Side-chain swaps in a minibinder against a dirigent protein

Target, a dirigent protein from Pentapetalae (possibly a single domain): MASFEAQTLFILFFTLFFIKINGEFSRQSINMSTKRMEKITRLHFYFHDIVDGKHTTAMQIIRLPNKTATSFGTTFMVDDLLTEKPKPTSKLVGRAQGIYAFASQIDFGLLMVMNCSFSEGIYNGSAISIGRNAVLDTVREMPIVGGSGIFRFARGYALAKTVWPNKNGDAIVEYNVTVVHL

Starting minibinder, 67 residues: MDIKRLTPEAKRKYRALMAFQEKMDEFYKKHGLDNPEFEHPLPEDLSPEQEEEYLALLAEFQKKVDQ

The predicted pose of the binder on its target:
């Protein structure tokens, strides 16, 4: 058995050591460099949203009894394929996963909480996140609101164009993405 | 459907959308694409002439939206 003084010193040392290792709530660094290199990545892919039929990729999770002209509040959970070409059986490059909702009472703006997770080349396991979608516009600008993996600190924009709609709400959408990231 | 709350630009887009949906219904019926076994017609499922007709309807809709 260690003496009382030795045991007390060991406990104090161990306690102070753990406090230093585990005690930092935050750490701050100031980057004084003005020469920061950023990457510009351009992505091109086709997004496939299938809301009707036997093989849906979108599920309506919020349905309102009194439909308005903008379908305000209608919400879908999605797991949509991203392909290299418009043909649905073309090379898979990722999946878009999240929700979209009809978020306007006065126009056709969608809230998108949507992560495009890539499975192609060096981008495998990396993702970008996209925001508001003026869905009826021929070409609409959508913000890049974040990213992960290679796309850490991502910002930028996507230009989306619906290239094949159907009457039931299914769509093939062409995306041209410009991502600025570290 | 009450569209009074919509902005003027949104009303134009809504009317363009309704007209497009009507034209798409006519297109599907004209070409026998509205039967229950044909769940999800793809561009590949159309003849070159049908695809051209379909793309013309889409372009008409897009022109009205872009006004």
């Amino acid at each position: 058995m260690a003496s009382f003084e030795a045991q007390t010193l060991f406990i104090l040392f161990f306690t102070l050591f753990f406090i230093k290792i585990n005690g930092e709530f935050s750490r701050q660094s100031i980057n004084m460099s003005t020469k920061r290199m950023e990457k510009i990545t351009r992505l091109h892919f086709y997004f496939h949203d299938i809301v009707d039929g036997k093989h849906t990729t979108a599920m309506q999770i919020i349905r309102l009894p009194n439909k308005t002209a903008t379908s305000f509040g209608t919400t879908f959970m999605v797991d949509d394929l991203l392909t290299e070409k418009p043909k649905p059986t073309s090379k898979l490059v990722g999946r878009a996963q999240g929700i979209y909702a009809f978020a306007s009472q006065i126009d056709f703006g969608l809230l998108m909480v949507m992560n495009c997770s890539f499975s192609e080349g060096i981008y495998n396991g990396s993702a970008i996140s996209i925001g508001r979608n003026a869905v009826l516009d021929t070409v609409r600008e959508m913000p890049i609101v974040g990213g992960s993996g290679i796309f850490r600190f991502a910002r930028g924009y996507a230009l989306a164009k619906t290239v094949w709609p159907n009457k039931n709400g299914d769509a093939i959408v062409e995306y041209n993405v410009t991502v600025v990231h570290l | 459907m009450d569209i009074k709350r919509l902005t003027p630009e949104a009303k134009r887009k809504y009317r363009a959308l309704m007209a497009f949906q009507e034209k798409m219904d006519e297109f599907y019926k004209k070409h026998g694409l509205d039967n229950p076994e044909f769940e999800h017609p793809l561009p590949e499922d159309l003849s070159p002439e049908q695809e051209e007709e379909y793309l013309a309807l889409l372009a008409e809709f897009q022109k009205k939206v872009d006004q």

The site spanned several target loops and a stretch of strand. The binder's N-terminal loop lay against target residues Lys67 to Ala69, Gln105 and Ile106, and its first helix reached target Phe108, Asp137 and Lys167. Its central loop and second helix gathered around target Trp164 and Pro165. All structures and binding outcomes described here came from computation, not from experiment. Each candidate carried two swaps in the binder and was compared with the baseline, the best design up to that point.

1. As far as binding the target went, p.Arg5Lys with p.Leu42Gln was predicted to be neutral. In the N-terminal loop, Arg5 had hydrogen-bonded to target Gln105 and rested against it and Ile106, whereas the shorter lysine only grazed them. In the central loop, glutamine met target Pro88 as leucine had. Neither original side chain seemed essential, and the starting design remained the baseline.

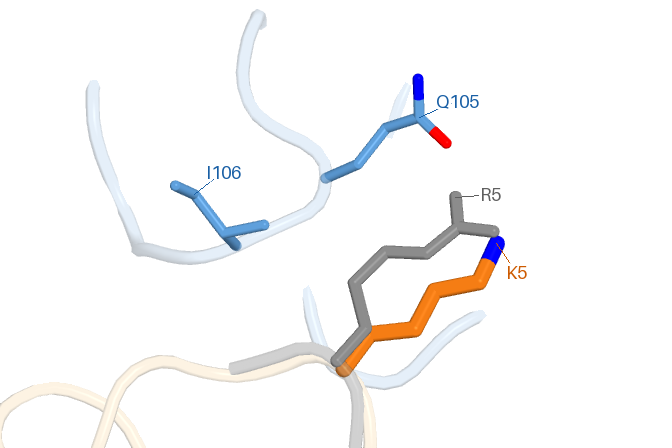
The p.Arg5Lys swap beside target Gln105 and Ile106, with the old side chain in gray, the new one in orange and target residues in blue. Here and below, any dashes link polar atoms that lie close in one sampled model; the text follows the consensus of the predictions, so the two can differ.

2. Carrying p.Ile3Pro and p.Phe20Tyr, the modelled complex appeared far less stable than the baseline. Binder position 3 lost its faint contact with target Ala69, while the ring at position 20, in the first helix, stayed against target Pro165. Binder His40 gained contact with target Ile50, but Met1 and Arg5 lost packing against target Thr68, Gln105 and Ile106. Proline may have constrained the N-terminal loop unfavorably, although the added tyrosine hydroxyl could also have contributed.

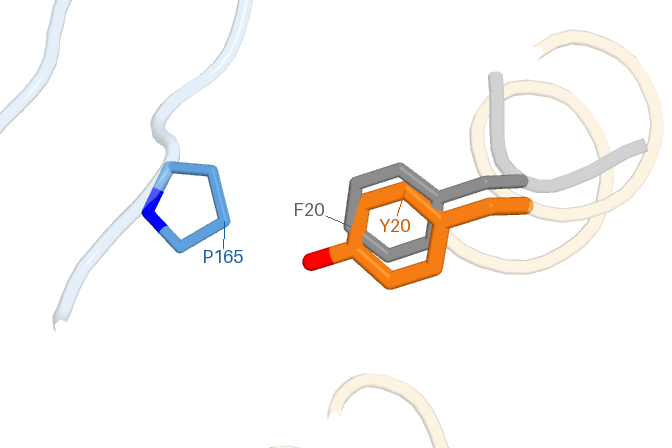
The p.Phe20Tyr swap beside target Pro165.

3. In terms of predicted binding, p.Leu6Asn with p.Leu58Trp made the binder far inferior to the baseline. Leu6 in the N-terminal loop had rested on target Ile106, and Leu58 in the second helix on target Pro165. The candidate could not be placed reliably on the target, so its new contacts were unknown. A polar amide facing isoleucine and a bulky indole in leucine's place were both plausible liabilities.

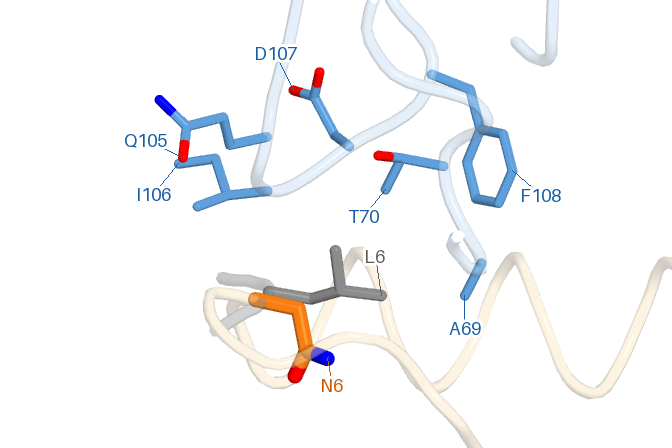
The p.Leu6Asn swap near target Ala69, Thr70 and Gln105 to Phe108.

4. For binding to the target, p.Ile3Trp with p.Leu6Ile was computed to be detrimental. Tryptophan settled against target Ala69, which Ile3 had only brushed, and Ile6 reached target Ala69 and Thr70 as well as Ile106. However, binder Met1 left target Lys67, binder Tyr14 left Ala69, and binder Lys13 replaced Leu17 against target Leu136. The new side chains may have gained their contacts by displacing useful neighbors.

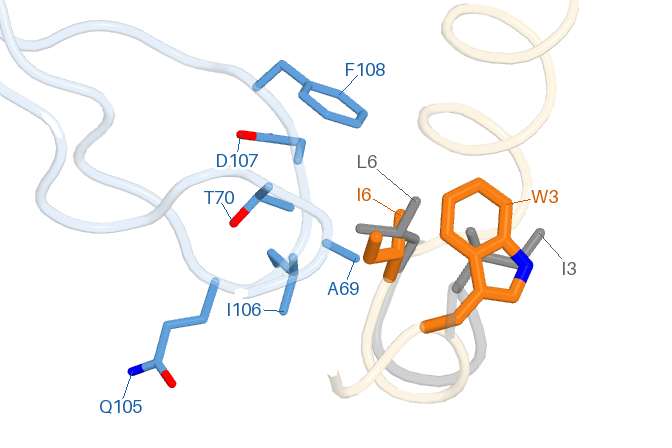
The p.Leu6Ile and p.Ile3Trp swaps near target Ala69, Thr70 and Gln105 to Phe108.

5. With p.Leu42Ala and p.Asp66Glu, the predicted complex appeared about as stable as the baseline. Alanine gave up the central loop's contact with target Pro88 and only skimmed Trp164. At the end of the second helix, glutamate preserved the hydrogen bond to target Thr138 and added packing against it. A large side chain at binder position 42 thus seemed dispensable. Neither swap was kept.

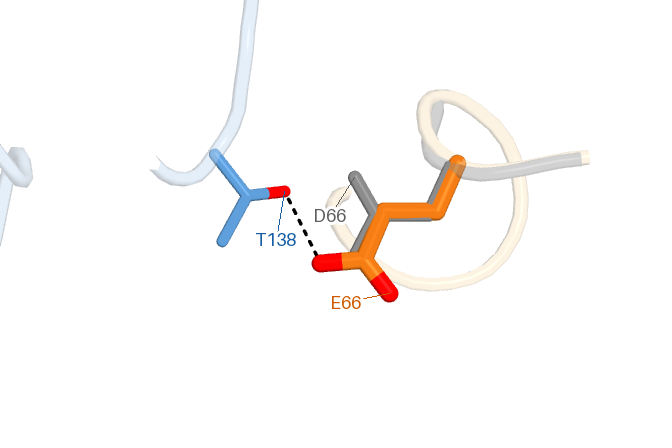
The p.Asp66Glu swap beside target Thr138.

6. In terms of modelled binding, p.Ala10Gly with p.His40Asn presumably made the binder superior to the baseline. In the central loop, His40 had hydrogen-bonded to target Asp170. Asparagine kept that bond, added another to target Asn168 and lay against Asn166. Its compact amide, both donor and acceptor, plausibly suited this polar patch. In the first helix, glycine largely gave up alanine's contact with target Asp107 and Phe108, while binder Lys13 now met Phe108. The two contributions could not be separated, and both swaps entered the new baseline.

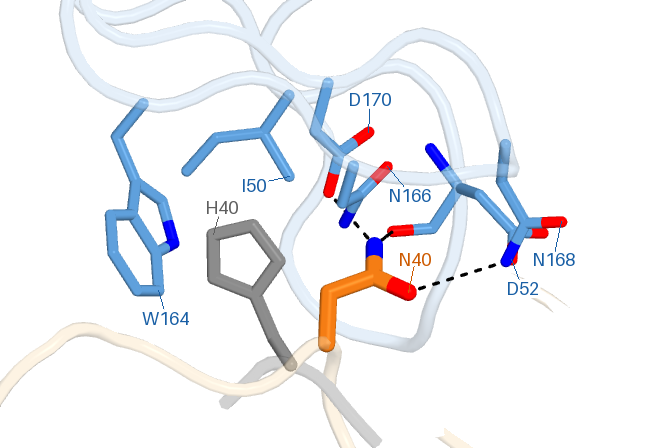
The p.His40Asn swap among target Asp52, Trp164, Asn166, Asn168 and Asp170.

7. As far as binding went, p.Leu6Tyr with p.Glu39Pro was predicted to be detrimental. Tyrosine extended leucine's contact with target Ile106 to Gln105 and Asp107, and hydrogen-bonded to the Asp107 backbone, but binder Met1 lost target Lys67 and Ala69. In the central loop, proline touched target Gly53 and forfeited glutamate's hydrogen bond to the backbone of target Lys54. These losses apparently outweighed the ring's wider reach.

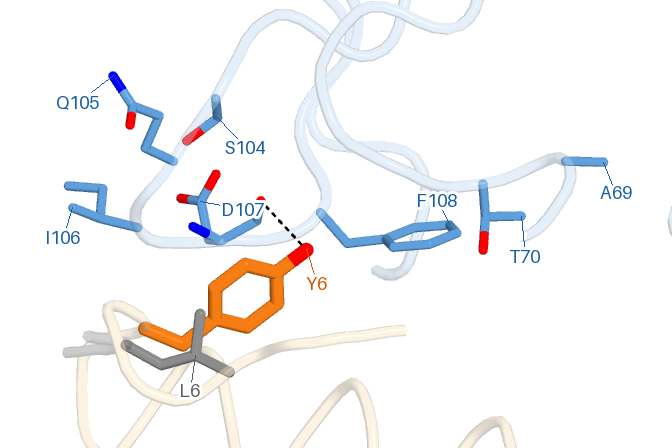
The p.Leu6Tyr swap near target Ala69, Thr70 and Ser104 to Phe108.

8. Carrying p.Asp2Gly and p.Leu46Ala, the computed complex appeared much less stable than the baseline. Binder position 2 only grazed target Ala69 in either form, yet neighboring Met1 came away from target Lys67, Thr68 and Ala69, perhaps because glycine loosened the terminus. In the central loop, the short alanine lost leucine's contact with target Trp164. New packing by binder Glu39 and Pro41 did not compensate.

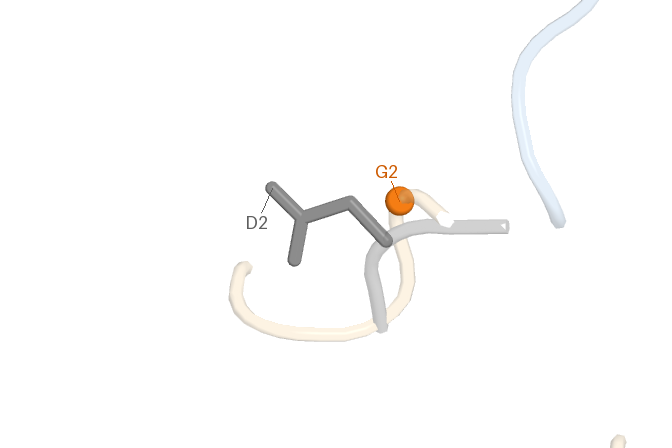
The p.Asp2Gly swap, with no target residue near enough to be drawn.

9. In expected binding, p.Leu6Glu with p.Asp66His left the binder far inferior to the baseline. No dependable bound arrangement emerged. Glutamate put a charge where leucine had met the hydrophobic target Ile106, and histidine replaced a hydrogen-bond partner of target Thr138. The resemblance to candidate 3 suggested that binder position 6 tolerated polar side chains poorly, although neither candidate tested this alone.

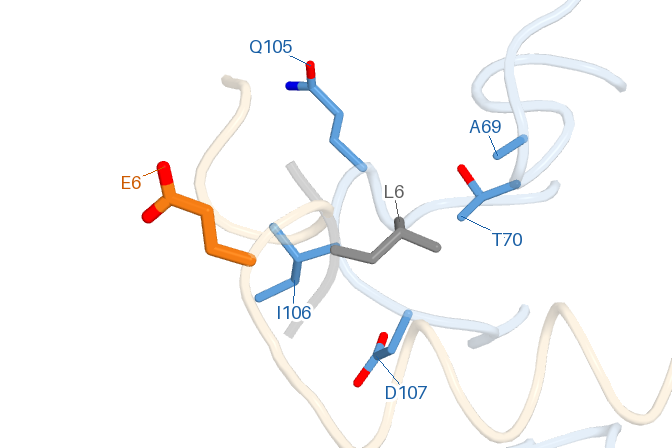
The p.Leu6Glu swap, laid onto the earlier design's pose, near target Ala69, Thr70 and Gln105 to Asp107.

10. For target binding, p.Leu6Phe with p.Glu51Gln was modelled as detrimental. Phenylalanine spread across target Gln105 to Phe108, where leucine had met only Ile106, but binder Met1 lost its hold on target Lys67 to Ala69. In the second helix, glutamine lost glutamate's contact with target Trp164. As with tyrosine, a ring at binder position 6 may have unsettled the terminus, though the second swap could have shared the cost.

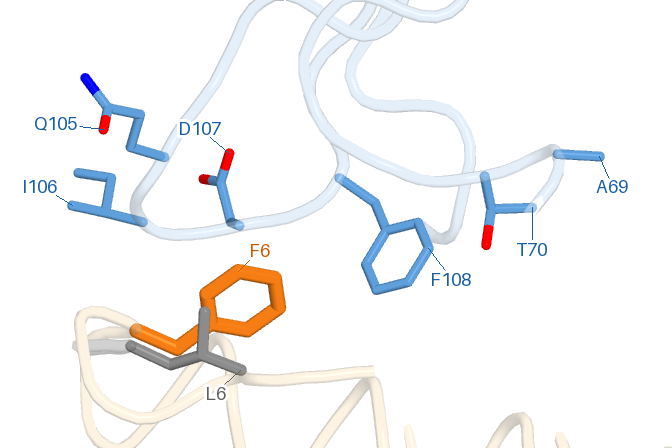
The p.Leu6Phe swap near target Ala69, Thr70 and Gln105 to Phe108.

11. With p.Arg5Ile and p.Lys13Val, the predicted complex appeared far less stable than the baseline, and the binder's position became uncertain. Arg5 had hydrogen-bonded to target Gln105. Lys13, in the first helix, had lain against target Phe108 and formed a salt bridge with Asp137. Neither replacement could supply those polar interactions, and valine is also a poor helix former. Because candidate 1 had tolerated losing the Gln105 bond, the removal of Lys13 was the likelier cause.

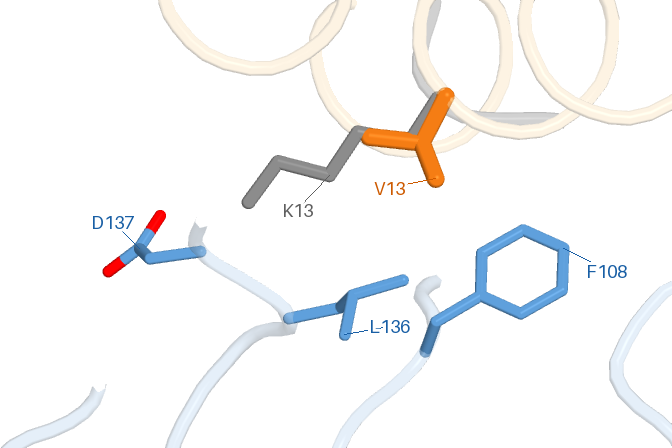
The p.Lys13Val swap beside target Phe108, Leu136 and Asp137.

12. In terms of computed binding, p.Pro43Val with p.Leu55Glu presumably made the binder inferior to the baseline. Valine retained proline's contact with target Trp164, but glutamate in the second helix lost leucine's contact with that residue. Binder Pro41 also lost its backbone hydrogen bond to Trp164, and binder Met24 left target Asn166 and Lys167. A more flexible central loop, a charge near the indole, or both could have been responsible.

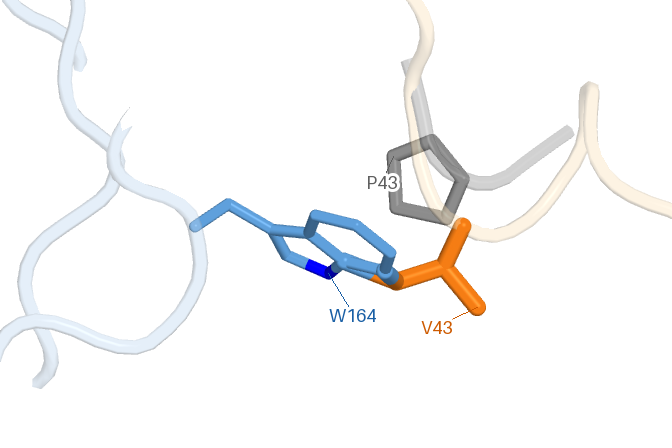
The p.Pro43Val swap beside target Trp164.

13. As far as binding the target went, p.Tyr14Gln with p.Leu58Val was expected to be detrimental. In the first helix, Tyr14 had spanned target Ala69 and Phe108, whereas glutamine reached only Phe108. Valine still met target Pro165. The central loop gained hydrogen bonds to target Asn166 and Lys167, while binder Met1 lost target Lys67. The tyrosine ring may have mattered as a bridge between two target loops.

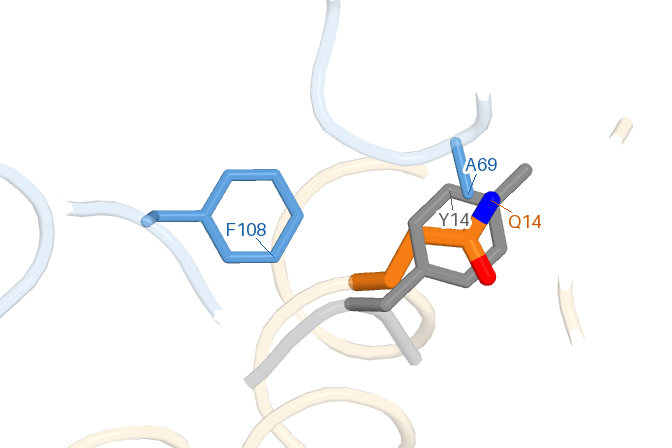
The p.Tyr14Gln swap beside target Ala69 and Phe108.

14. Carrying p.Tyr14Gln and p.Pro43Asn, the modelled complex appeared far less stable than the baseline. Glutamine again kept only target Phe108, and asparagine lost proline's contact with target Trp164. Binder Leu42 now met target Trp164 and Ile172, but binder Glu39 lost its hydrogen bond to target Lys54, and binder Asn40 its packing on target Asn166. Since candidate 13 shared the first swap, the larger decline suggested that p.Pro43Asn cost more than p.Leu58Val.

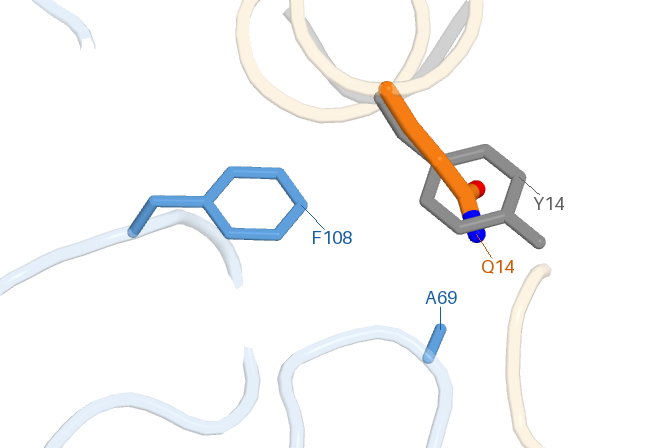
The p.Tyr14Gln swap in this candidate, with target Ala69 and Phe108.

15. In terms of predicted binding, p.Pro41Leu with p.Leu42Lys made the binder superior to the baseline. Leu41 kept proline's backbone hydrogen bond to target Trp164, added one to Asn166 and packed against Trp164. Unlike proline, leucine has a backbone NH, and its greater freedom may have helped the loop settle along the target strand. Lys42 only brushed target Trp164 and Pro88, leucine's former partner. Binder Tyr28 and Glu39 gained hydrogen bonds to target Lys167 and Asn168, respectively, and binder Pro43 reached target Ile172, although binder Leu55 left Trp164. The contacts pointed to position 41 without isolating it, and both swaps were carried forward.

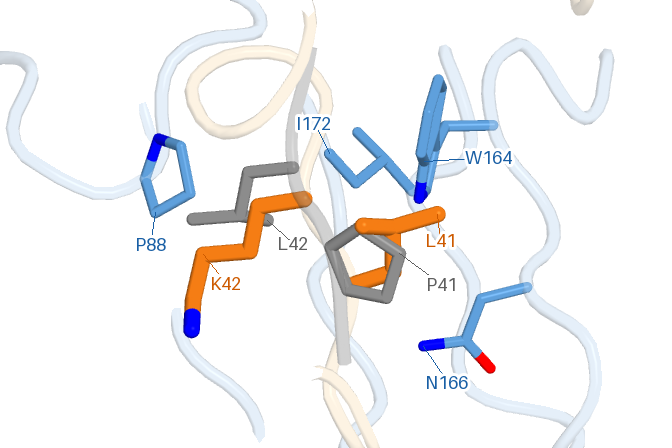
The p.Pro41Leu and p.Leu42Lys swaps among target Pro88, Trp164, Asn166 and Ile172.

16. For binding to the target, p.Lys13Arg with p.Leu55Val was predicted to be strongly detrimental. Arginine kept lysine's contacts with target Phe108 and Asp137, adding a salt bridge to Asp107 and packing against Leu136. Valine lost only a marginal contact with target Val163. Binder Glu39 lost its backbone hydrogen bond to target Asn168, while binder Asn40 gained a bond to that residue. These contacts did not explain so large a decline.

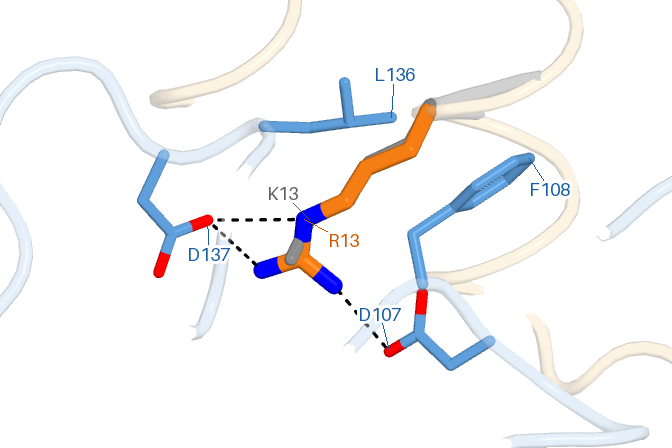
The p.Lys13Arg swap among target Asp107, Phe108, Leu136 and Asp137.

The best design overall was candidate 15, which combined p.Ala10Gly, p.His40Asn, p.Pro41Leu and p.Leu42Lys. Its interface was modelled with confidence, and it was predicted to bind far better than the starting design.

Final sequence: MDIKRLTPEGKRKYRALMAFQEKMDEFYKKHGLDNPEFENLKPEDLSPEQEEEYLALLAEFQKKVDQ

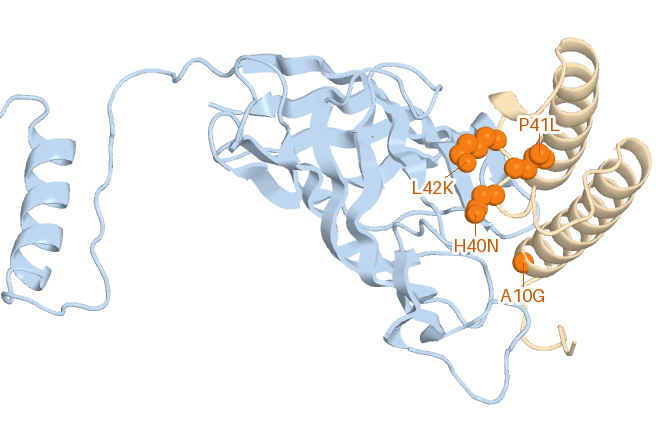
The whole final complex, with the target in pale blue, the binder in pale orange and side chains that differ from the start as orange spheres.

Because swaps came in pairs, preferences at single positions remained inferences. The predictions favored nonpolar packing around target Trp164 and Pro165, supplied by binder Leu41, Pro43, Leu46, Tyr54, Phe20 and Leu58. Beside this patch, they favored a small amide at binder position 40 facing target Asp170, backbone hydrogen bonds from the central loop, and acidic binder residues 25 and 34 opposite target Lys167. Elsewhere they favored binder leucine at position 6 against target Ile106, lysine at 13 against target Phe108 and Asp137, and tyrosine at 14 across target Ala69 and Phe108. Binder position 10 accommodated glycine, and position 42 accepted varied side chains. The predictions argued against polar, aromatic or beta-branched replacements for binder Leu6, against valine or arginine in place of Lys13, and against small or polar substitutes for the hydrophobic residues covering target Trp164. Added contacts brought no predicted benefit when binder Met1 lost part of its hold on target Lys67 to Ala69.